The target is a peptidase S24/S26A/S26B/S26C domain-containing protein, or one domain of it: MGWATGYITKLRAGQVVSFRPRGNSMSPRIESGQLCTVEPVDPRDIRPGDIVLCKVRGTEYLHFVKSVQDGRFQIGNNRGHINGWVGQNAIFGRLVRVEA

The starting design is an 80-residue minibinder: QSPPEEFVDKLKEAGLKDALDILKEAFKKDKFNSKVVDKLDDIIDKSKSKKAGKAMDKLLTAFYKGKKKKVSKEMKKLLN

A model of the two together, with the target as the first chain:
């Protein structure tokens, strides 16, 4: 059970979600406690630079897509850390808005 | 240690014989593709071997960043 499990369930059902993630790993693009809105996304539409709600080896992240290769996505934060590569089924939504 | 050597070593250390068999067949047929990667991901994630997962991510980075032929050649040697 991770921090985003409920949001992922809603996204899989085609619902838009909003939440306030904590931490500094995406600063200044996302500051801790800002309201983030995430929409369901067709993974084929994902491009490098998009921010996605995803699961990398069991851990849930709202992080950048750094690279797209052969339908797979390299996930990383805004501090230079690379989480790993994931397939399309591990991407649940795309960030569309950040608010105070 | 190269990403192919590390990955094979970590799969062996984790006792993931089915992953090794999948890897051998994929490189033998030059069909290391997204479907094969999905199968390997599932096996590695169920095993909970963080070291095998990290080694796989290094292999994928090397493979996708323009070293496909080098990775394939070395993997065939390691697994044959």
């Amino acid at each position: 059970m991770g921090w985003a499990t409920g949001y992922i369930t809603k996204l899989r059902a085609g619902q838009v979600v909003s939440f306030r993630p904590r931490g500094n790993s995406m600063s200044p693009r996302i500051e801790s406690g800002q309201l983030c809105t995430v929409e369901p996304v067709d993974p084929r539409d994902i491009r490098p630079g998009d921010i996605v709600l995803c699961k990398v080896r069991g851990t849930e992240y709202l992080h950048f897509v750094k690279s797209v290769q052969d339908g797979r996505f390299q996930i990383g934060n805004n501090r230079g850390h690379i989480n790993g590569w994931v397939g399309q089924n591990a991407i649940f939504g795309r960030l569309v808005r950040v608010e105070a | 240690q190269s990403p192919p050597e590390e990955f094979v070593d970590k799969l062996k250390e984790a006792g993931l014989k089915d992953a090794l068999d999948i890897l051998k067949e994929a490189f033998k047929k030059d069909k290391f593709n997204s479907k094969v990667v999905d199968k390997l991901d599932d096996i590695i994630d169920k095993s909970k071997s963080k070291k095998a997962g990290k080694a796989m991510d290094k292999l994928l980075t090397a493979f996708y960043k323009g070293k496909k032929k080098k990775v394939s050649k070395e993997m065939k040697k390691l697994l044959n």

The site includes the target's strand residues Gln69, Arg72, Gly84 and Trp85 and its loop residues Arg57 and Asp70. The binder's helix 3 faces the two arginines, while its helix 4 runs from Arg57 past Trp85 to Gln69 and Asp70. All structures and binding outcomes here are computed rather than measured. Each mutant carries replacements in the best binder so far, called the template.

Do Val37Tyr, Asp45Gln and Tyr64Asn together weaken the interaction? Yes, the predicted interaction is far weaker. In the template, Val37 rests against target Arg72, Asp45 forms a salt bridge with target Arg57, and Tyr64 lies against target Gln69, Asp70 and Trp85. The mutant cannot be placed reliably, so added bulk, lost charge and the lost ring all remain suspects.

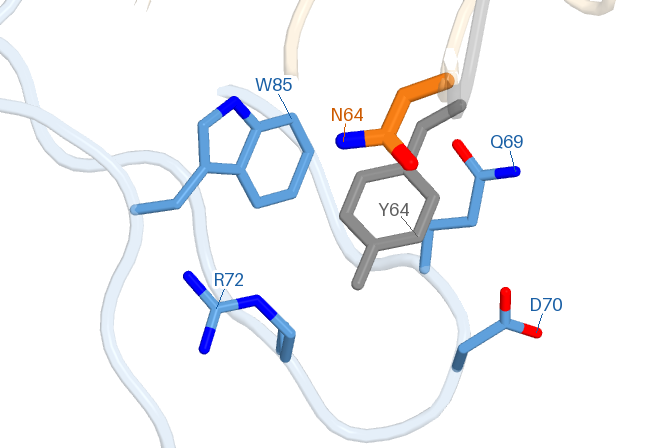
Tyr64Asn is shown with target Gln69, Asp70, Arg72 and Trp85, with the old side chain gray, the new one orange and target residues blue. In every panel, a dashed line is a polar contact in that particular model; the text goes by what most predictions agree on, which may be fewer bonds.

Suppose Ser34Gln were present: would this be a poorer binder? Yes, a much poorer one is predicted. Ser34, on helix 3, grazes target Asp70 and Arg72, and the longer glutamine also brushes target Gly71 and Gln88. Binder Lys68 even gains a salt bridge to target Asp70, so the contacts do not explain the drop.

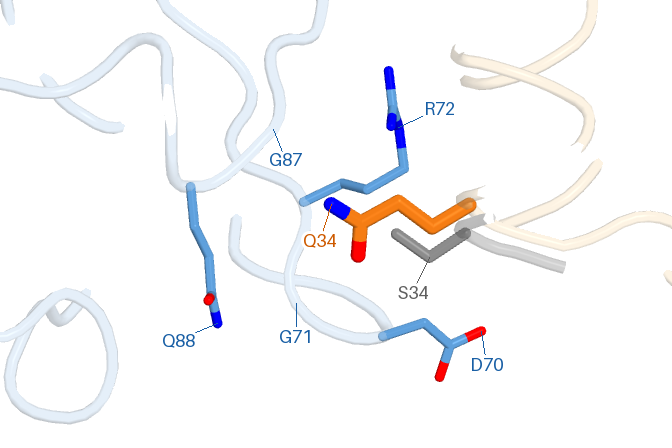
Ser34Gln is shown with target Asp70, Gly71, Arg72 and Gln88.

Should Val37Ala, Ala62Met and Phe63Tyr go into affinity maturation? Yes, they seem to boost predicted binding. The smaller Ala37 still sits against target Arg72. On helix 4, position 62 has no lasting target contact before or after, while Tyr63 newly grazes target Asp70. No replacement can be credited alone, and all three enter the template.

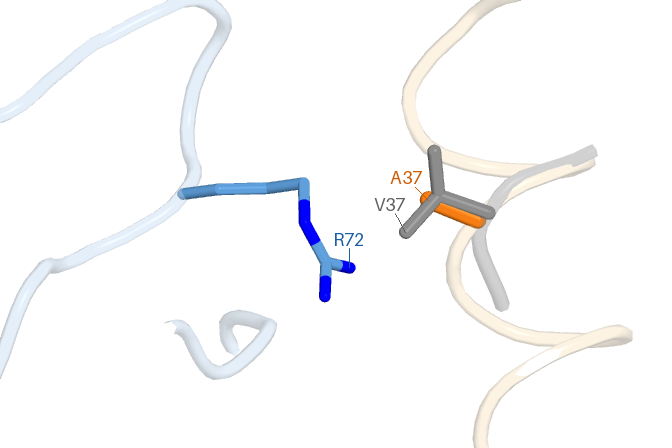
Val37Ala is shown with target Arg72.

Do Ala37Glu, Leu60Phe and Tyr64Phe make it bind better? No, predicted binding is far worse, and the mutant has no dependable placement. Glutamate puts a charge where alanine meets target Arg72, Phe60 adds bulk where leucine meets target Trp85, and Phe64 lacks the tyrosine hydroxyl. Their effects cannot be separated.

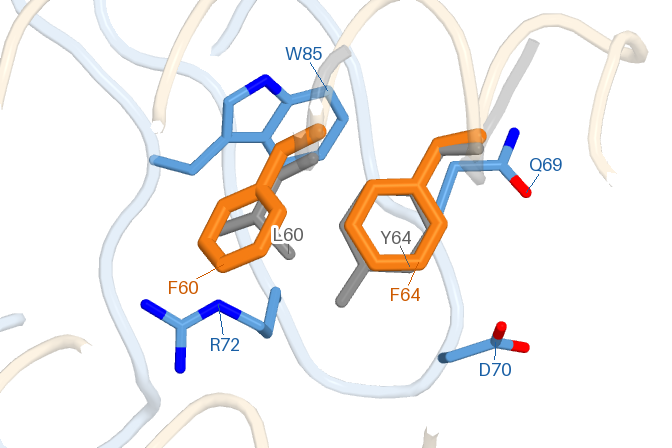
Tyr64Phe and Leu60Phe are shown with target Gln69, Asp70, Arg72 and Trp85.

Would you expect Ser2Asn, Asp57Asn and Thr61Ser to destabilise the complex? Yes, the modelled complex is greatly destabilised. Binder Asp57, on helix 4, forms a salt bridge with target Arg57 and a hydrogen bond to the backbone of target Trp85. Neutral asparagine reduces the bridge to a hydrogen bond and moves the backbone bond to target Asn83. Ser61 keeps threonine's hydrogen bond to target Trp85, and loop position 2 makes no lasting contact. The lost charge is a plausible cause, though it is not isolated.

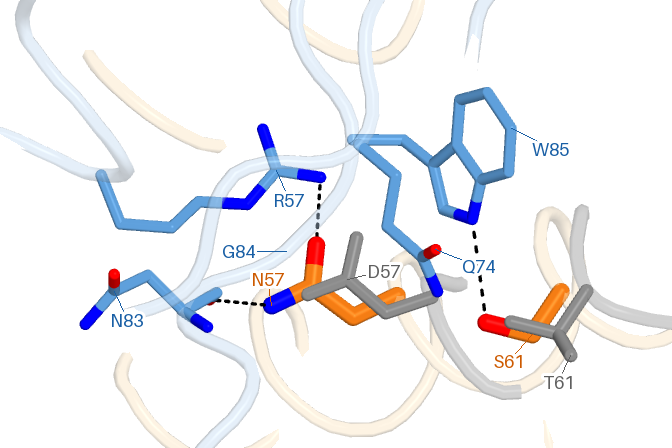
Asp57Asn and Thr61Ser are shown with target Arg57, Asn83, Gly84 and Trp85.

If Ile44Gln were made, would you call the result a stronger or weaker binder? Far weaker, by prediction. Ile44, on helix 3, only skims target Arg57, yet the mutant finds no convincing position on the target. Perhaps the hydrophobic isoleucine supports the binder's own fold in a way polar glutamine cannot.

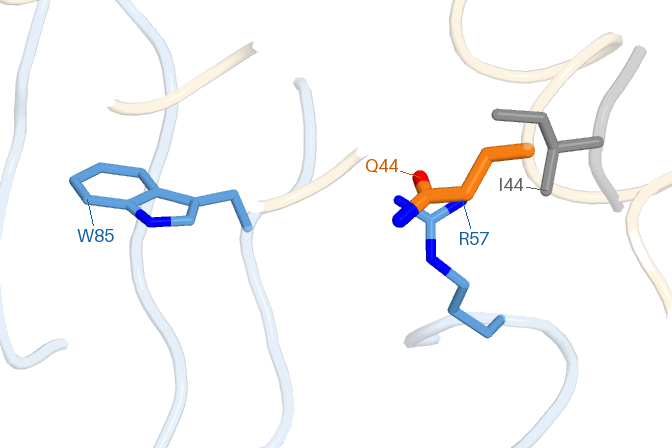
Ile44Gln, laid onto the template's pose, is shown with target Arg57 and Trp85.

Do Asp38Trp, Asp45Trp and Tyr64Leu weaken the interaction? Yes, the computed interaction weakens sharply. Binder Asp38 and Asp45 pair with target Arg72 and Arg57 respectively, and bulky, uncharged tryptophan cannot form those salt bridges. Leucine also removes the ring beside target Trp85. Without a trustworthy model of this complex, the blame cannot be divided.

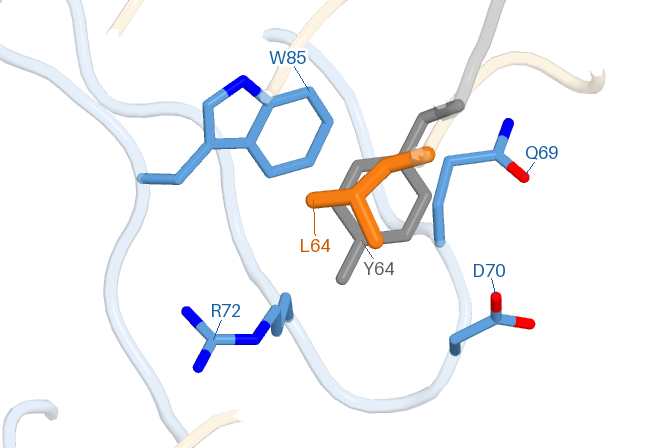
Tyr64Leu is shown with target Gln69, Asp70, Arg72 and Trp85.

Suppose the binder carried Gly53Trp: would it bind more poorly? Yes, it is predicted to bind far more poorly. Gly53, on helix 4, hardly reaches target Arg57, whereas tryptophan presses against it. More contact need not help: the large ring may disturb an arginine that the binder's aspartates also engage.

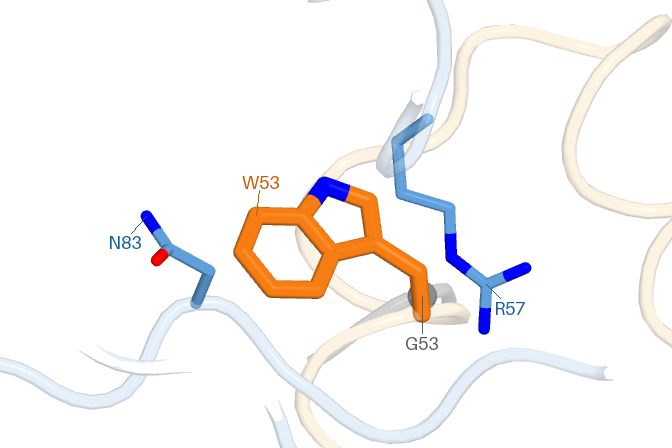
Gly53Trp is shown with target Arg57 and Asn83.

Should Met56Tyr go into affinity maturation? Yes, it appears to improve predicted binding. Met56, on helix 4, only brushes target Arg57, but tyrosine settles against it, and binder Tyr64 gains a hydrogen bond to target Arg72. An aromatic ring suits arginine's flat, positively charged end, which may explain the gain. Tyr56 joins the template.

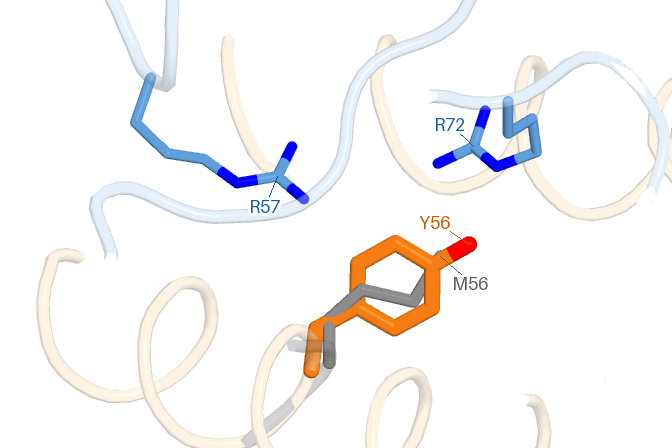
Met56Tyr is shown with target Arg57 and Arg72.

Do Ala52Val, Thr61Ser and Met62Glu improve binding? No, predicted binding is worse. All three lie on helix 4, where positions 52 and 62 have no lasting target contact and Ser61 retains the hydrogen bond to target Trp85. The contacts offer no explanation. Both mutants with Ser61 lose ground, but neither tests it alone.

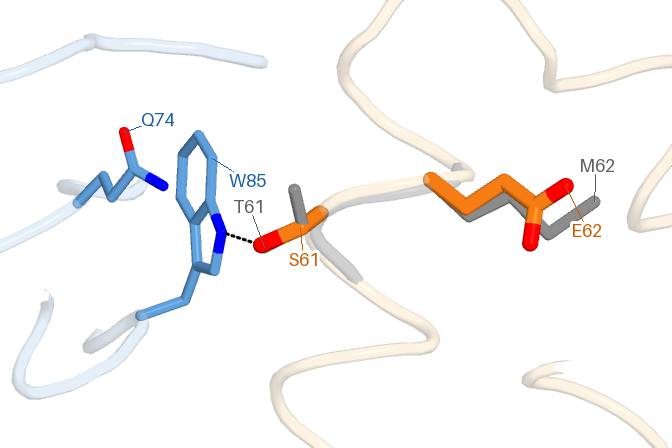
Thr61Ser and Met62Glu are shown with target Gln74 and Trp85.

Would you expect Ala37Trp, Asp45Thr and Tyr64Ile to destabilise the complex? Yes, it is predicted to be less stable. Trp37 reaches target Asp70 as well as Arg72. Ile64 lies against target Gln69, Asp70, Arg72 and Trp85, trading the hydrogen bond to Arg72 for one from its own backbone to Gln69. Thr45 still touches target Arg57 but forms no salt bridge, and that arginine also loses its bridge to binder Asp41 and its packing with binder Tyr56. These losses may outweigh the new contacts.

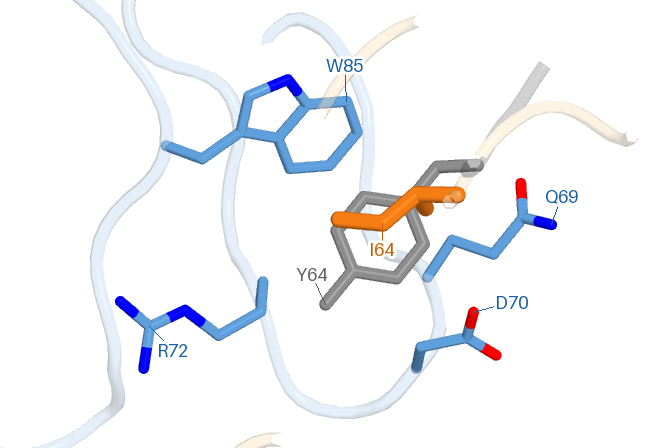
Tyr64Ile is shown with target Gln69, Asp70, Arg72 and Trp85.

With Asp41Ile, would you call the binder stronger or weaker? Much weaker, as modelled. From helix 3, Asp41 forms salt bridges with both target Arg57 and Arg72. Isoleucine can form neither, and the mutant has no reliable bound arrangement, suggesting that this acid is a central anchor.

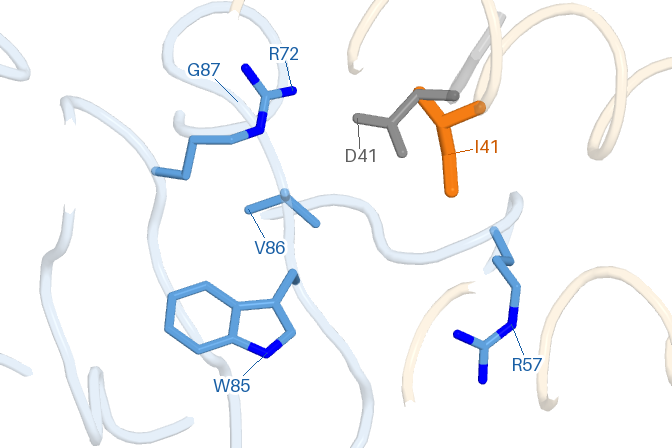
Asp41Ile is shown with target Arg57, Arg72 and Trp85.

Does Ala37Leu weaken the interaction? Yes, the predicted interaction weakens. Although larger than alanine, leucine makes only glancing contact with target Arg72. Binder Asp57, Leu60 and Tyr64 gain contacts with target Trp85, Arg72 and Asp70 respectively. However, binder Ser34 loses its packing against target Arg72, and target Arg57 loses its bridge to binder Asp41 and its packing with binder Asp45. The extra bulk may be shifting helix 3.

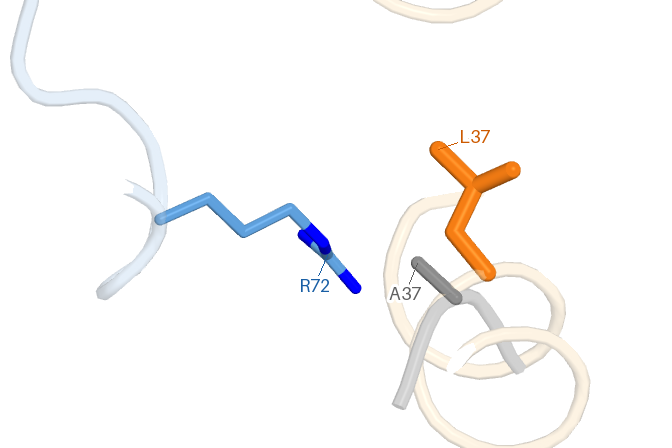
Ala37Leu is shown with target Arg72, with the template laid onto the mutant's pose.

Suppose Asp45Tyr were present: would this be a poorer binder? Yes, a far poorer one is predicted. Tyrosine lies against target Arg57 and Gly58 but gives up the salt bridge. Target Arg57 also loses its bridge to binder Asp41 and its packing with binder Tyr56, as in the mutant carrying Thr45. Binder Asp45 may hold the arginine in place for its other partners.

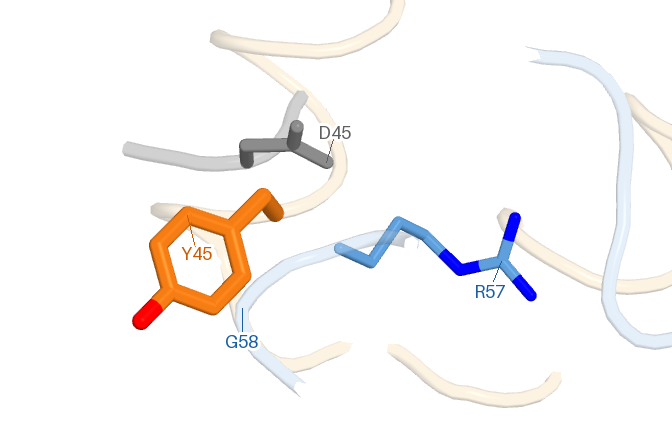
Asp45Tyr is shown with target Arg57 and Gly58.

Should Tyr64Gln go into affinity maturation? No, it seems to undermine predicted binding. Glutamine stays against target Gln69 and Trp85 but lacks the hydrogen bond to target Arg72. Tyrosine's advantage probably lies in combining a broad, rigid ring with a hydrogen-bonding tip.

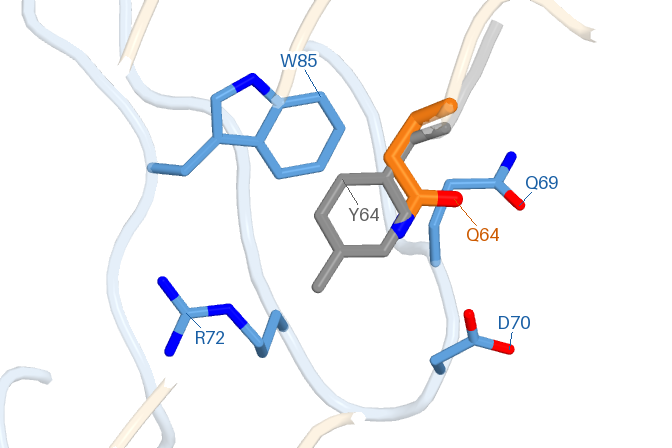
Tyr64Gln is shown with target Gln69, Asp70, Arg72 and Trp85.

Does Asp57Trp make the binder bind better? No, predicted binding falls steeply. Binder Asp57 pairs with target Arg57, fits against target Gly84 and bonds to the backbone of target Trp85. The mutant cannot be positioned with confidence. Since asparagine here also accompanies a large loss, the missing charge may matter as well as the added bulk.

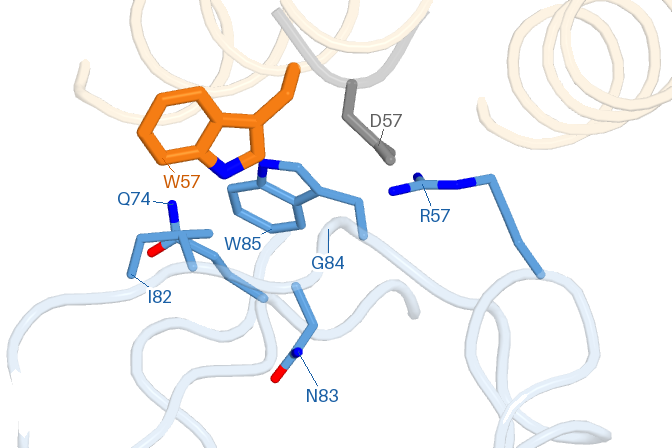
Asp57Trp is shown with target Arg57, Asn83, Gly84 and Trp85.

The best design carries Val37Ala, Met56Tyr, Ala62Met and Phe63Tyr. Its interface is modelled with confidence, and it is predicted to bind far better than the starting design.

Its sequence is: QSPPEEFVDKLKEAGLKDALDILKEAFKKDKFNSKVADKLDDIIDKSKSKKAGKAYDKLLTMYYKGKKKKVSKEMKKLLN

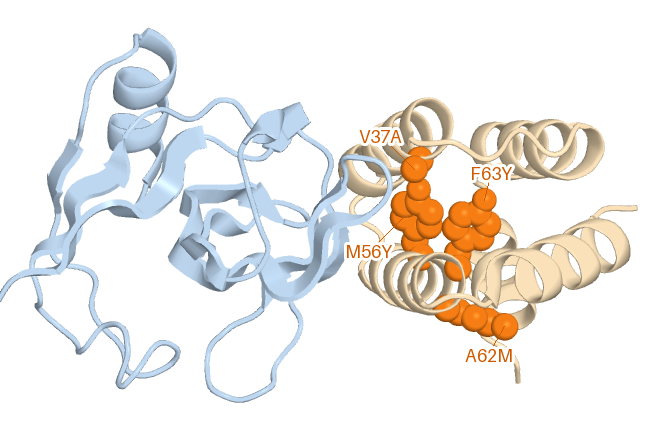
The final complex is shown with the target pale blue, the binder pale orange and side chains that differ from the start as orange spheres.

For this target, the predictions favor a binder that meets the two arginines with acids: Asp38 for target Arg72, Asp45 and Asp57 for target Arg57, and Asp41 for both. They also favor tyrosine at binder position 56 against target Arg57, and a small side chain such as alanine at 37 against target Arg72. Around target Trp85, the best model uses the binder's hydrophobic Leu60, hydrogen-bonding Thr61 and aromatic Tyr64, which also bonds to target Arg72. Of those three, only Tyr64 is tested alone.

The predictions argue against removing the binder's interface acids, even in exchange for more packing. They also disfavor bulk at binder positions 37 and 53, and glutamine at 34, 44 or 64.